Nanobody variants against an Acaryochloris anti-sigma factor antagonist

A phenylalanine sits on a strand of this anti-sigma factor antagonist from Acaryochloris, beside a helix lined with acidic side chains. That protein is our target, and the binder is a 116-residue nanobody. All the structures and binding outcomes here are computed predictions, not measurements.

The target sequence: MSYVVFQPADLIDGISTSELRTEVNDALADGVKTILIDLKDVTFMNSSAIGALVATLKSVRGEGGTLSLCSLSDQVRLIFELTKMDRIFDIYGDCREFMQKNSISAS

The starting binder: QLQLVESGGGLVQAGGSLRLSCTASGSAYRMGWFRQGPGKEREFVAVIFVFTGGAYYVDSVKGRFTISRDNAKNTLYLQMNSLKSEDTAVYYCAAKEGVADEIYYWGKGTRVTVSS

Co-folded model of the target and the binder:
Amino acid sequence: MSYVVFQPADLIDGISTSELRTEVNDALADGVKTILIDLKDVTFMNSSAIGALVATLKSVRGEGGTLSLCSLSDQVRLIFELTKMDRIFDIYGDCREFMQKNSISAS
Amino acid sequence: QLQLVESGGGLVQAGGSLRLSCTASGSAYRMGWFRQGPGKEREFVAVIFVFTGGAYYVDSVKGRFTISRDNAKNTLYLQMNSLKSEDTAVYYCAAKEGVADEIYYWGKGTRVTVSS
């Protein structure tokens, strides 16, 4: 199964999230169907960043793929709960939990 | 015109390791490694996206090869561990400069020979 893990340095706003969205779309064009975004380095997201991430999810689903998140900091988790984004995204504790629950061997 | 220069190839015994390097003359959007074995077509090995570090590999090298990038040096690496004779090939660095580019820029290649 082809999958990719993106680990952005930040997703503070729509500009930084746009770079992620571009790279995700290019991976989809290469035939990757399973996307994990590891948020371990992301401590803040504003509303435009969250909206851009939702748009990225829609693009992935439109190509028949899946997009999941992991390693949310306490600050980001609170933002997701307040905006109800925890109801939209598949969220895992970390990359290993994602792999276990999706039957993917750790590399 | 983006220029790519590979280094680090050589002769290594099976089970050994090598680290390939590729220095780019300018900015890239994505970079990768391809290889061409004797009598075979050029095949994809690994790619990395410059902004987020997203990376993926051909199945035959997963768990053995690691692609990485040093942004400060504008240098791409391929760490090759647990090498097998079937990894013998000329390894090419490749890059796309921008998102709209459909054409890879290519290095001249560096030869890796894995002996039993």

Numbering runs sequentially along each chain, not by an antibody scheme. The target's phenylalanine is Phe6, and its helix carries Glu19, Glu23, Asp26 and Asp30. Each trial modifies the running best, which is initially the starting binder.

Trial 1. The substitution p.Arg30Lys replaces a binder arginine that forms salt bridges with target Asp26 and Asp30. Edited this way, the binder is predicted to bind more strongly. Lys30 keeps both bridges and also packs against Asp26, so its slimmer tip may fit the acidic pair better. The substitution is carried forward.

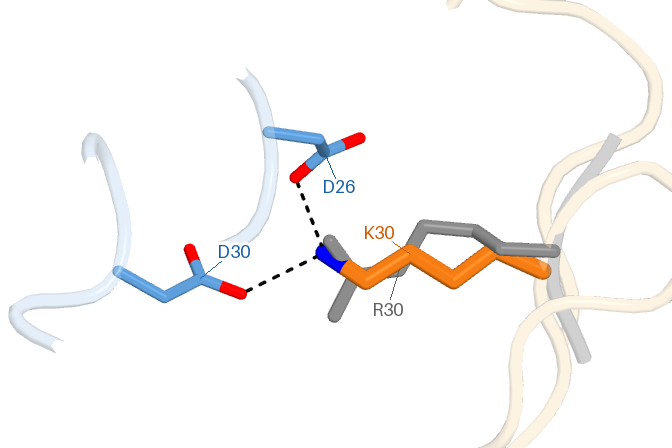
The p.Arg30Lys substitution beside target Asp26 and Asp30, with the old side chain gray, the new one orange and target residues blue. Only one of the repeated predictions is pictured each time, with dashes for its possible hydrogen bonds; the discussion ignores those that don't recur across predictions.

Trial 2. In p.Gly54Trp/p.Val99Tyr, the binder's glycine grazes target Val4, Val5 and Phe6, and its valine rests on target Thr22. In this variant, modelled recognition of the target is far poorer than in the running best. No reliable pose emerges. Tryptophan may crowd the strand, but either substitution could be responsible.

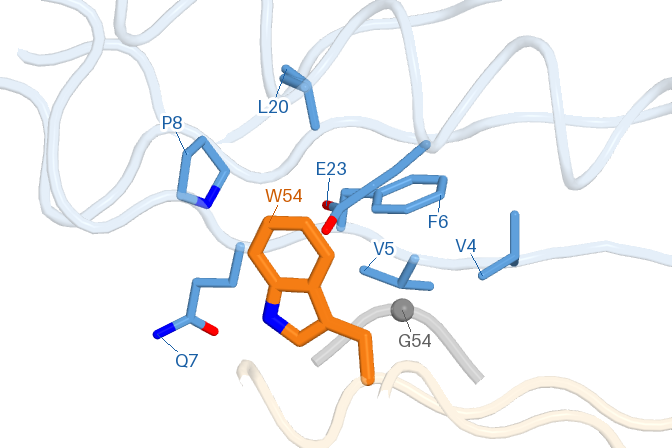
The p.Gly54Trp substitution near target Val4, Val5 and Phe6.

Trial 3. With p.Phe49Asp, the binder trades a ring that lies against target Phe6, Glu23, Asp26 and Ala27 for an acid. Computationally, it binds very unfavorably compared with the running best. The complex cannot be modelled with confidence, probably because aspartate removes hydrophobic packing and brings negative charge to an acidic helix.

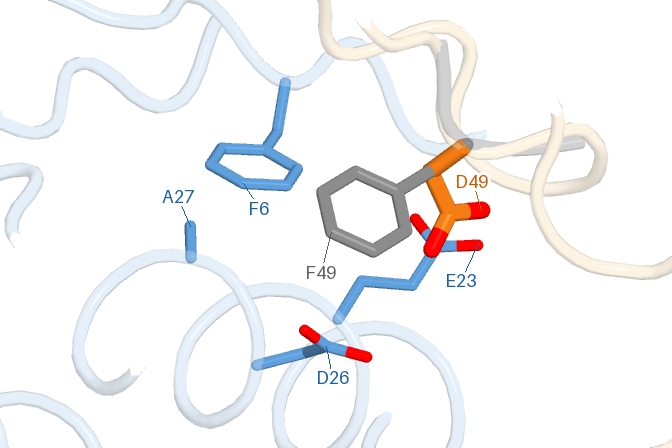
The p.Phe49Asp variant laid onto the earlier design's pose, with target Phe6, Glu23, Asp26 and Ala27.

Trial 4. Binder Tyr56 touches target Val4, Ala27, Asp30 and Val32, and hydrogen-bonds to Asp30. Introduce p.Tyr56Leu and what you get is a decline in predicted binding. Leucine keeps only the valine contacts, which suggests that tyrosine's reach and hydroxyl matter for engaging the helix.

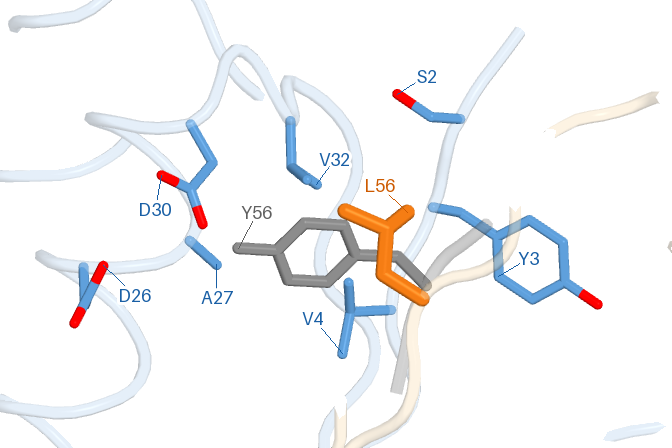
The p.Tyr56Leu substitution with target Val4, Ala27, Asp30 and Val32.

Trial 5. The pair p.Phe49Tyr/p.Phe51Tyr adds hydroxyls to binder Phe49, which meets target Phe6 and the helix, and Phe51, which rests on target Glu19 and Glu23. Should the binder carry both, its affinity is expected to hold about steady. Both rings keep their contacts, and Tyr49 hydrogen-bonds to target Asp26 and the Ala27 backbone. Losses elsewhere may offset this: binder Tyr29's hydrogen bond to Asp26, Lys30's packing against Asp26 and Tyr56's against Ala27. The pair is not kept.

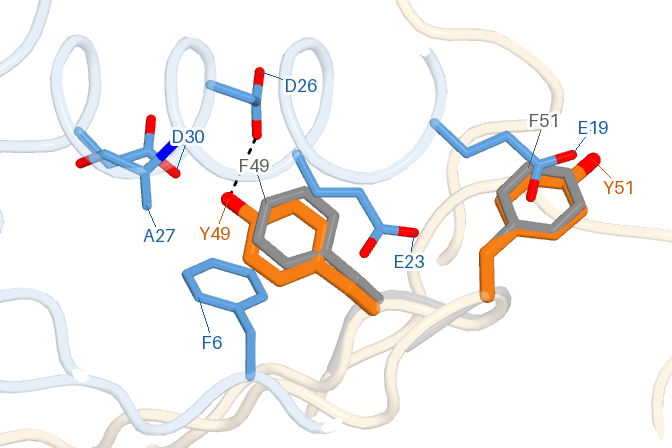
The p.Phe49Tyr/p.Phe51Tyr pair with target Phe6, Glu19, Glu23, Asp26 and Ala27.

Trial 6. The substitution p.Ala55Trp enlarges a binder residue that only brushes target Tyr3, Val4 and Val5. The predicted outcome is a loss of binding. Yet Trp55 packs against Tyr3 and Val5 and makes a backbone hydrogen bond with Val5. Binder Thr52 also reaches target Leu20, and binder Lys96 forms a salt bridge with Asp26. These gains leave the decline unexplained.

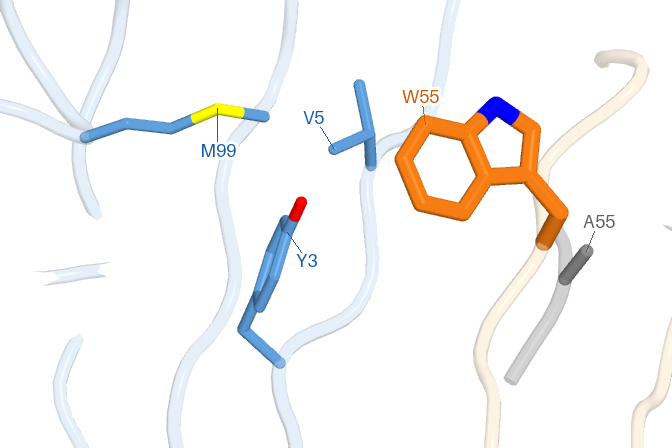
The p.Ala55Trp substitution with target Tyr3, Val5 and Met99.

Trial 7. In p.Phe51Tyr/p.Ala55Thr, the binder's phenylalanine lies on target Glu19 and Glu23, and its alanine skims the strand. Predicted recognition is poorer than in the running best. Tyr51 loses Glu19 and its own backbone's hydrogen bond to Glu23, while Thr55 makes little contact. Binder Lys96 gains a salt bridge to target Asp26, but binder Thr52 loses its backbone bond to target Gln7. The loop may have shifted, though neither substitution can be singled out.

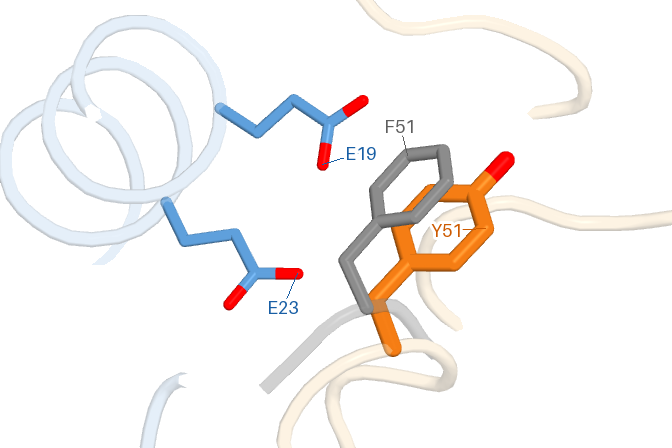
The p.Phe51Tyr substitution beside target Glu19 and Glu23.

Trial 8. The substitution p.Thr52Met replaces a binder threonine that contacts target Phe6, Pro8 and Glu23. Its backbone hydrogen-bonds to Gln7 and Glu23, and its hydroxyl to Glu23. Computationally, the variant binds comparably to the running best. Methionine retains the backbone bonds and extends the packing to target Glu19 and Leu20, perhaps compensating for the missing hydroxyl. Thr52 stays.

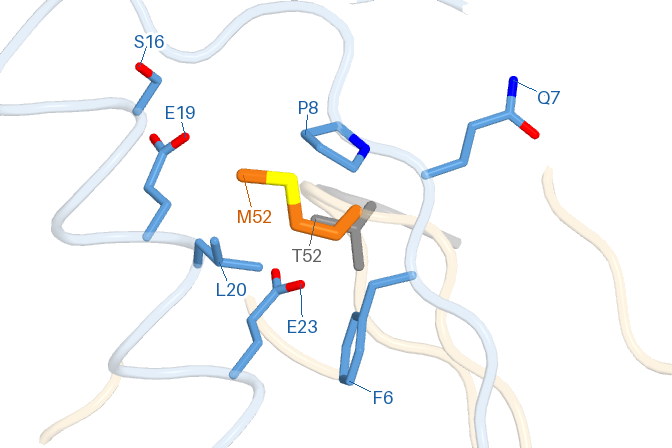
The p.Thr52Met substitution among target Phe6, Gln7, Pro8, Glu19, Leu20 and Glu23.

Trial 9. Binder Lys30 pairs with target Asp26 and Asp30, while binder Phe49 lies against Phe6 and the helix. Introduce p.Lys30Arg/p.Phe49Tyr and you get a steep decline in predicted binding. There is no dependable pose to inspect. Arginine is the less favored residue in trial 1, and it may also compete with the new hydroxyl for room around Asp26.

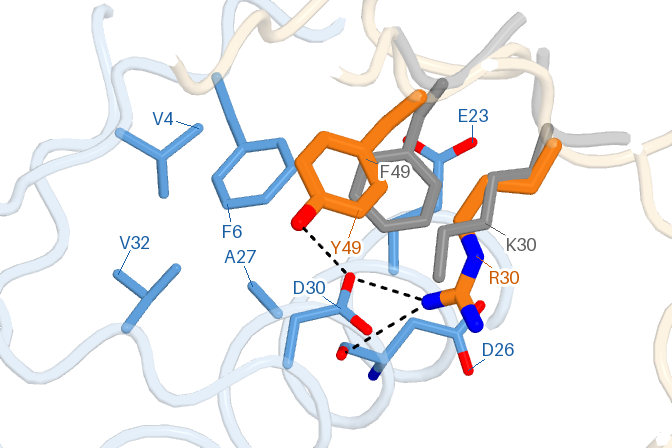
The p.Lys30Arg/p.Phe49Tyr pair with target Phe6, Glu23, Asp26, Ala27 and Asp30.

Trial 10. The substitution p.Tyr56Pro replaces the binder ring spanning target Val4, Ala27, Asp30 and Val32. Should the binder carry it, its predicted affinity falls sharply. Its placement on the target becomes uncertain. Proline lacks the ring's reach and hydroxyl and also constrains the backbone, which may be why it costs more than leucine.

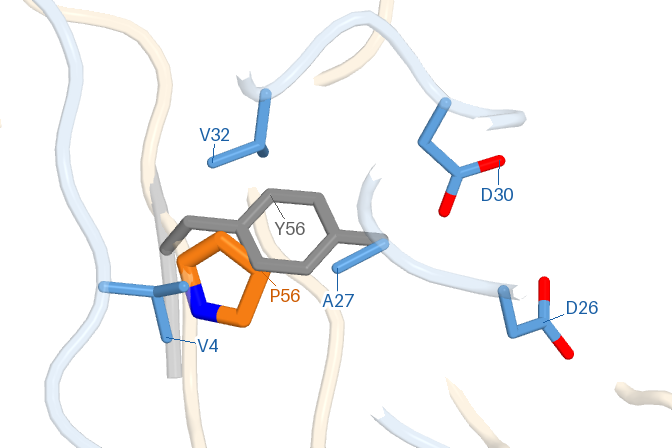
The p.Tyr56Pro substitution with target Val4, Ala27, Asp30 and Val32.

Trial 11. With p.Phe51His, a smaller, polar ring replaces the binder phenylalanine on target Glu19 and Glu23. The modelled outcome is no real change in binding. His51 scarcely reaches Glu23, and binder Thr52 loses its backbone bond to that residue, so these contacts appear dispensable here. Phe51 is retained.

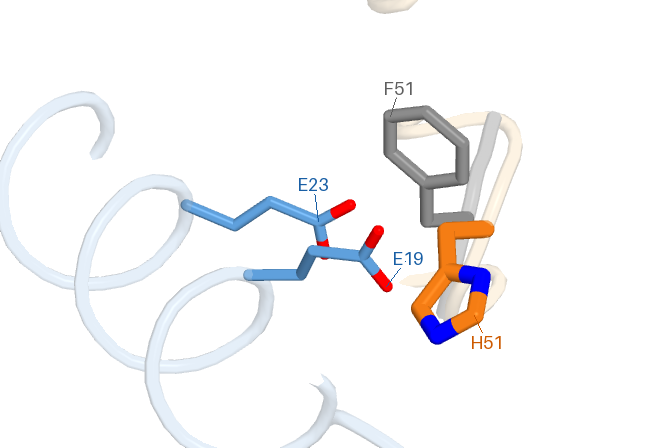
The p.Phe51His substitution beside target Glu19 and Glu23.

Trial 12. The pair p.Lys30Arg/p.Ala55Thr alters the binder lysine bridging target Asp26 and Asp30 and the alanine skimming target Tyr3 to Val5. In this variant, computed recognition is far poorer than in the running best. No trustworthy pose results. Undoing trial 1 probably contributes, and branched threonine may disturb the loop, but their shares cannot be separated.

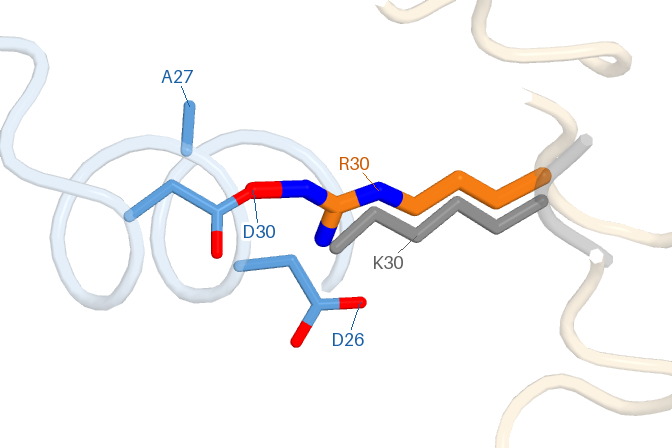
The p.Lys30Arg substitution with target Asp26, Ala27 and Asp30.

Trial 13. The substitution p.Tyr56Val shortens the binder side chain that touches target Val4, Ala27, Asp30 and Val32. Computationally, this binder compares unfavorably with the running best. Valine reaches only Val32. As with leucine, hydrophobic character alone seems unable to replace a long ring that hydrogen-bonds to Asp30.

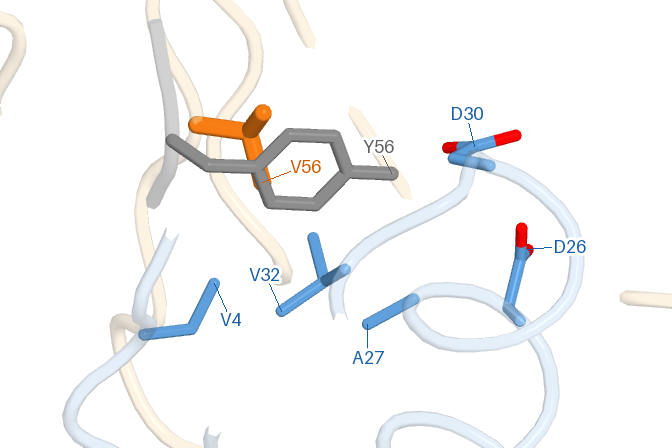
The p.Tyr56Val substitution with target Val4, Ala27, Asp30 and Val32.

Trial 14. Binder Lys30 offers its positive charge to target Asp26 and Asp30. Introduce p.Lys30Gln and what you get is a large drop in modelled binding. The binder has no convincing position on the target. Glutamine can donate hydrogen bonds but cannot form salt bridges, which points to charge as the missing ingredient.

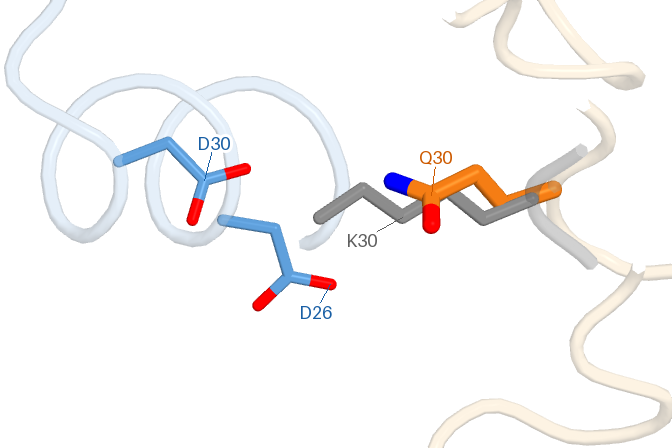
The p.Lys30Gln substitution beside target Asp26 and Asp30.

Trial 15. The substitution p.Gly54Ala adds a methyl group where the binder lightly touches target Val4, Val5 and Phe6. Should the binder carry it, its affinity is expected to fall. Ala54 packs against Phe6, but binder Thr52 loses its backbone bond to target Gln7 and its contact with Pro8. Even a small side chain seems to push the loop off the strand.

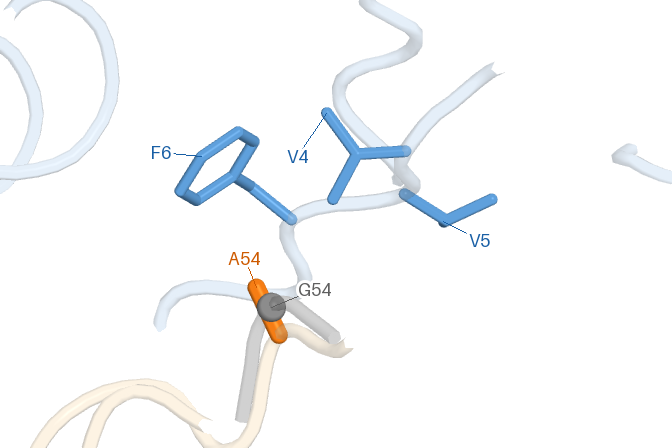
The p.Gly54Ala substitution with target Val4, Val5 and Phe6.

Trial 16. With p.Val50Arg, a positive charge replaces a binder valine that only grazes target Glu23. The predicted outcome is a gain in binding. Arg50 likewise hardly meets Glu23, while binder Thr52 gains contact with target Leu20 and binder Tyr56 loses Ala27. The contacts offer no clear explanation, though longer-range attraction to the acidic helix is plausible. Arg50 joins Lys30 in the running best.

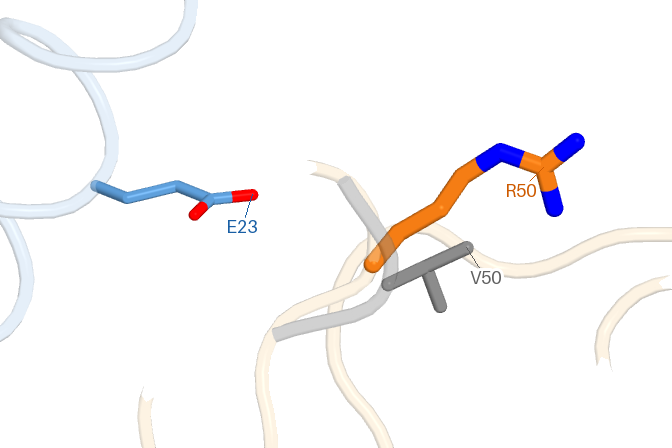
The p.Val50Arg substitution near target Glu23.

Trial 17. The substitution p.Lys30His puts a ring in place of the binder lysine that pairs with target Asp26 and Asp30. Edited this way, the binder is predicted to bind much less strongly. Its pose is left in doubt. Histidine is shorter and mostly uncharged at neutral pH, so, like glutamine, it probably cannot sustain the salt bridges.

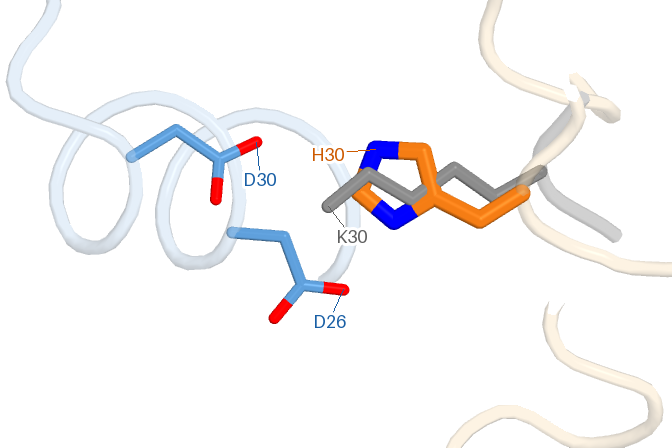
The p.Lys30His substitution beside target Asp26 and Asp30.

Trial 18. In p.Tyr29Lys/p.Ile103Asp, the binder's tyrosine contacts target Thr22 and Glu23 and hydrogen-bonds to Asp26, while its isoleucine has no lasting target contact. Predicted recognition is improved over the running best. Lys29 only brushes target Glu19 and Glu23, and Asp103 finds no steady partner on the target. Binder Phe51 trades packing against Glu23 for target Pro8, Ser16 and Leu20, while binder Thr52 loses Leu20 and binder Lys62 loses a hydrogen bond to the target's Met1 backbone. The repacking or lysine's charge may help, but neither substitution is tested alone. Both are kept.

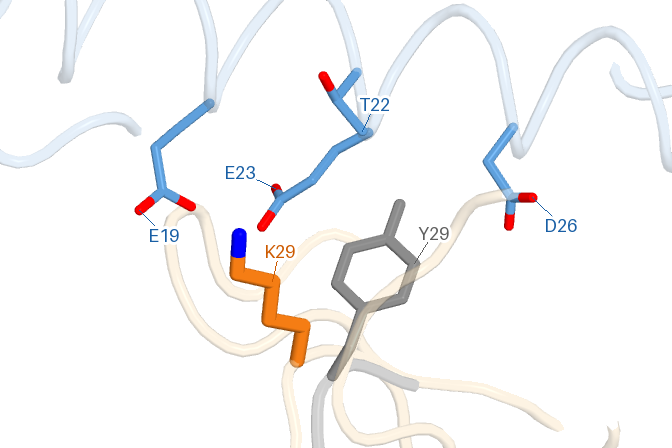
The p.Tyr29Lys substitution with target Glu19, Thr22, Glu23 and Asp26.

The best design overall carries p.Tyr29Lys/p.Arg30Lys/p.Val50Arg/p.Ile103Asp, and its predicted binding is far better than the starting binder's, with a confidently modelled interface.

Its sequence: QLQLVESGGGLVQAGGSLRLSCTASGSAKKMGWFRQGPGKEREFVAVIFRFTGGAYYVDSVKGRFTISRDNAKNTLYLQMNSLKSEDTAVYYCAAKEGVADEDYYWGKGTRVTVSS

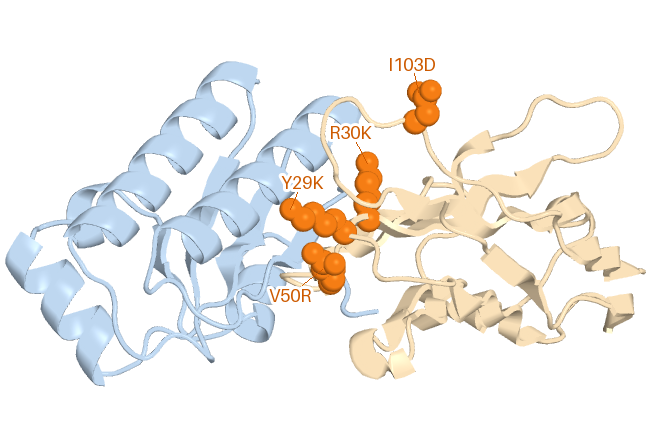
The whole final complex, with the target pale blue, the binder pale orange and side chains that differ from the start as orange spheres.

So what does this target want from a binder? The predictions favor lysine at binder position 30, paired with target Asp26 and Asp30. They favor an aromatic ring at 49 against target Phe6 and the helix, and tyrosine at 56 to span target Val4 and Val32 while hydrogen-bonding to Asp30. Glycine at 54 appears to let the backbone at 52 bond with target Gln7.

Binder positions 51 and 52 also sit in the interface but are more forgiving, accepting histidine and methionine respectively. Extra positive charge near the acidic helix seems welcome, with direct support for arginine at 50 and support for lysine at 29 only alongside Asp103.

The predictions argue against an acid at 49, glutamine or histidine at 30, and, to a lesser degree, arginine there. They also disfavor aliphatic residues and especially proline at 56, and added bulk at 54 or 55, even when that bulk makes new contacts.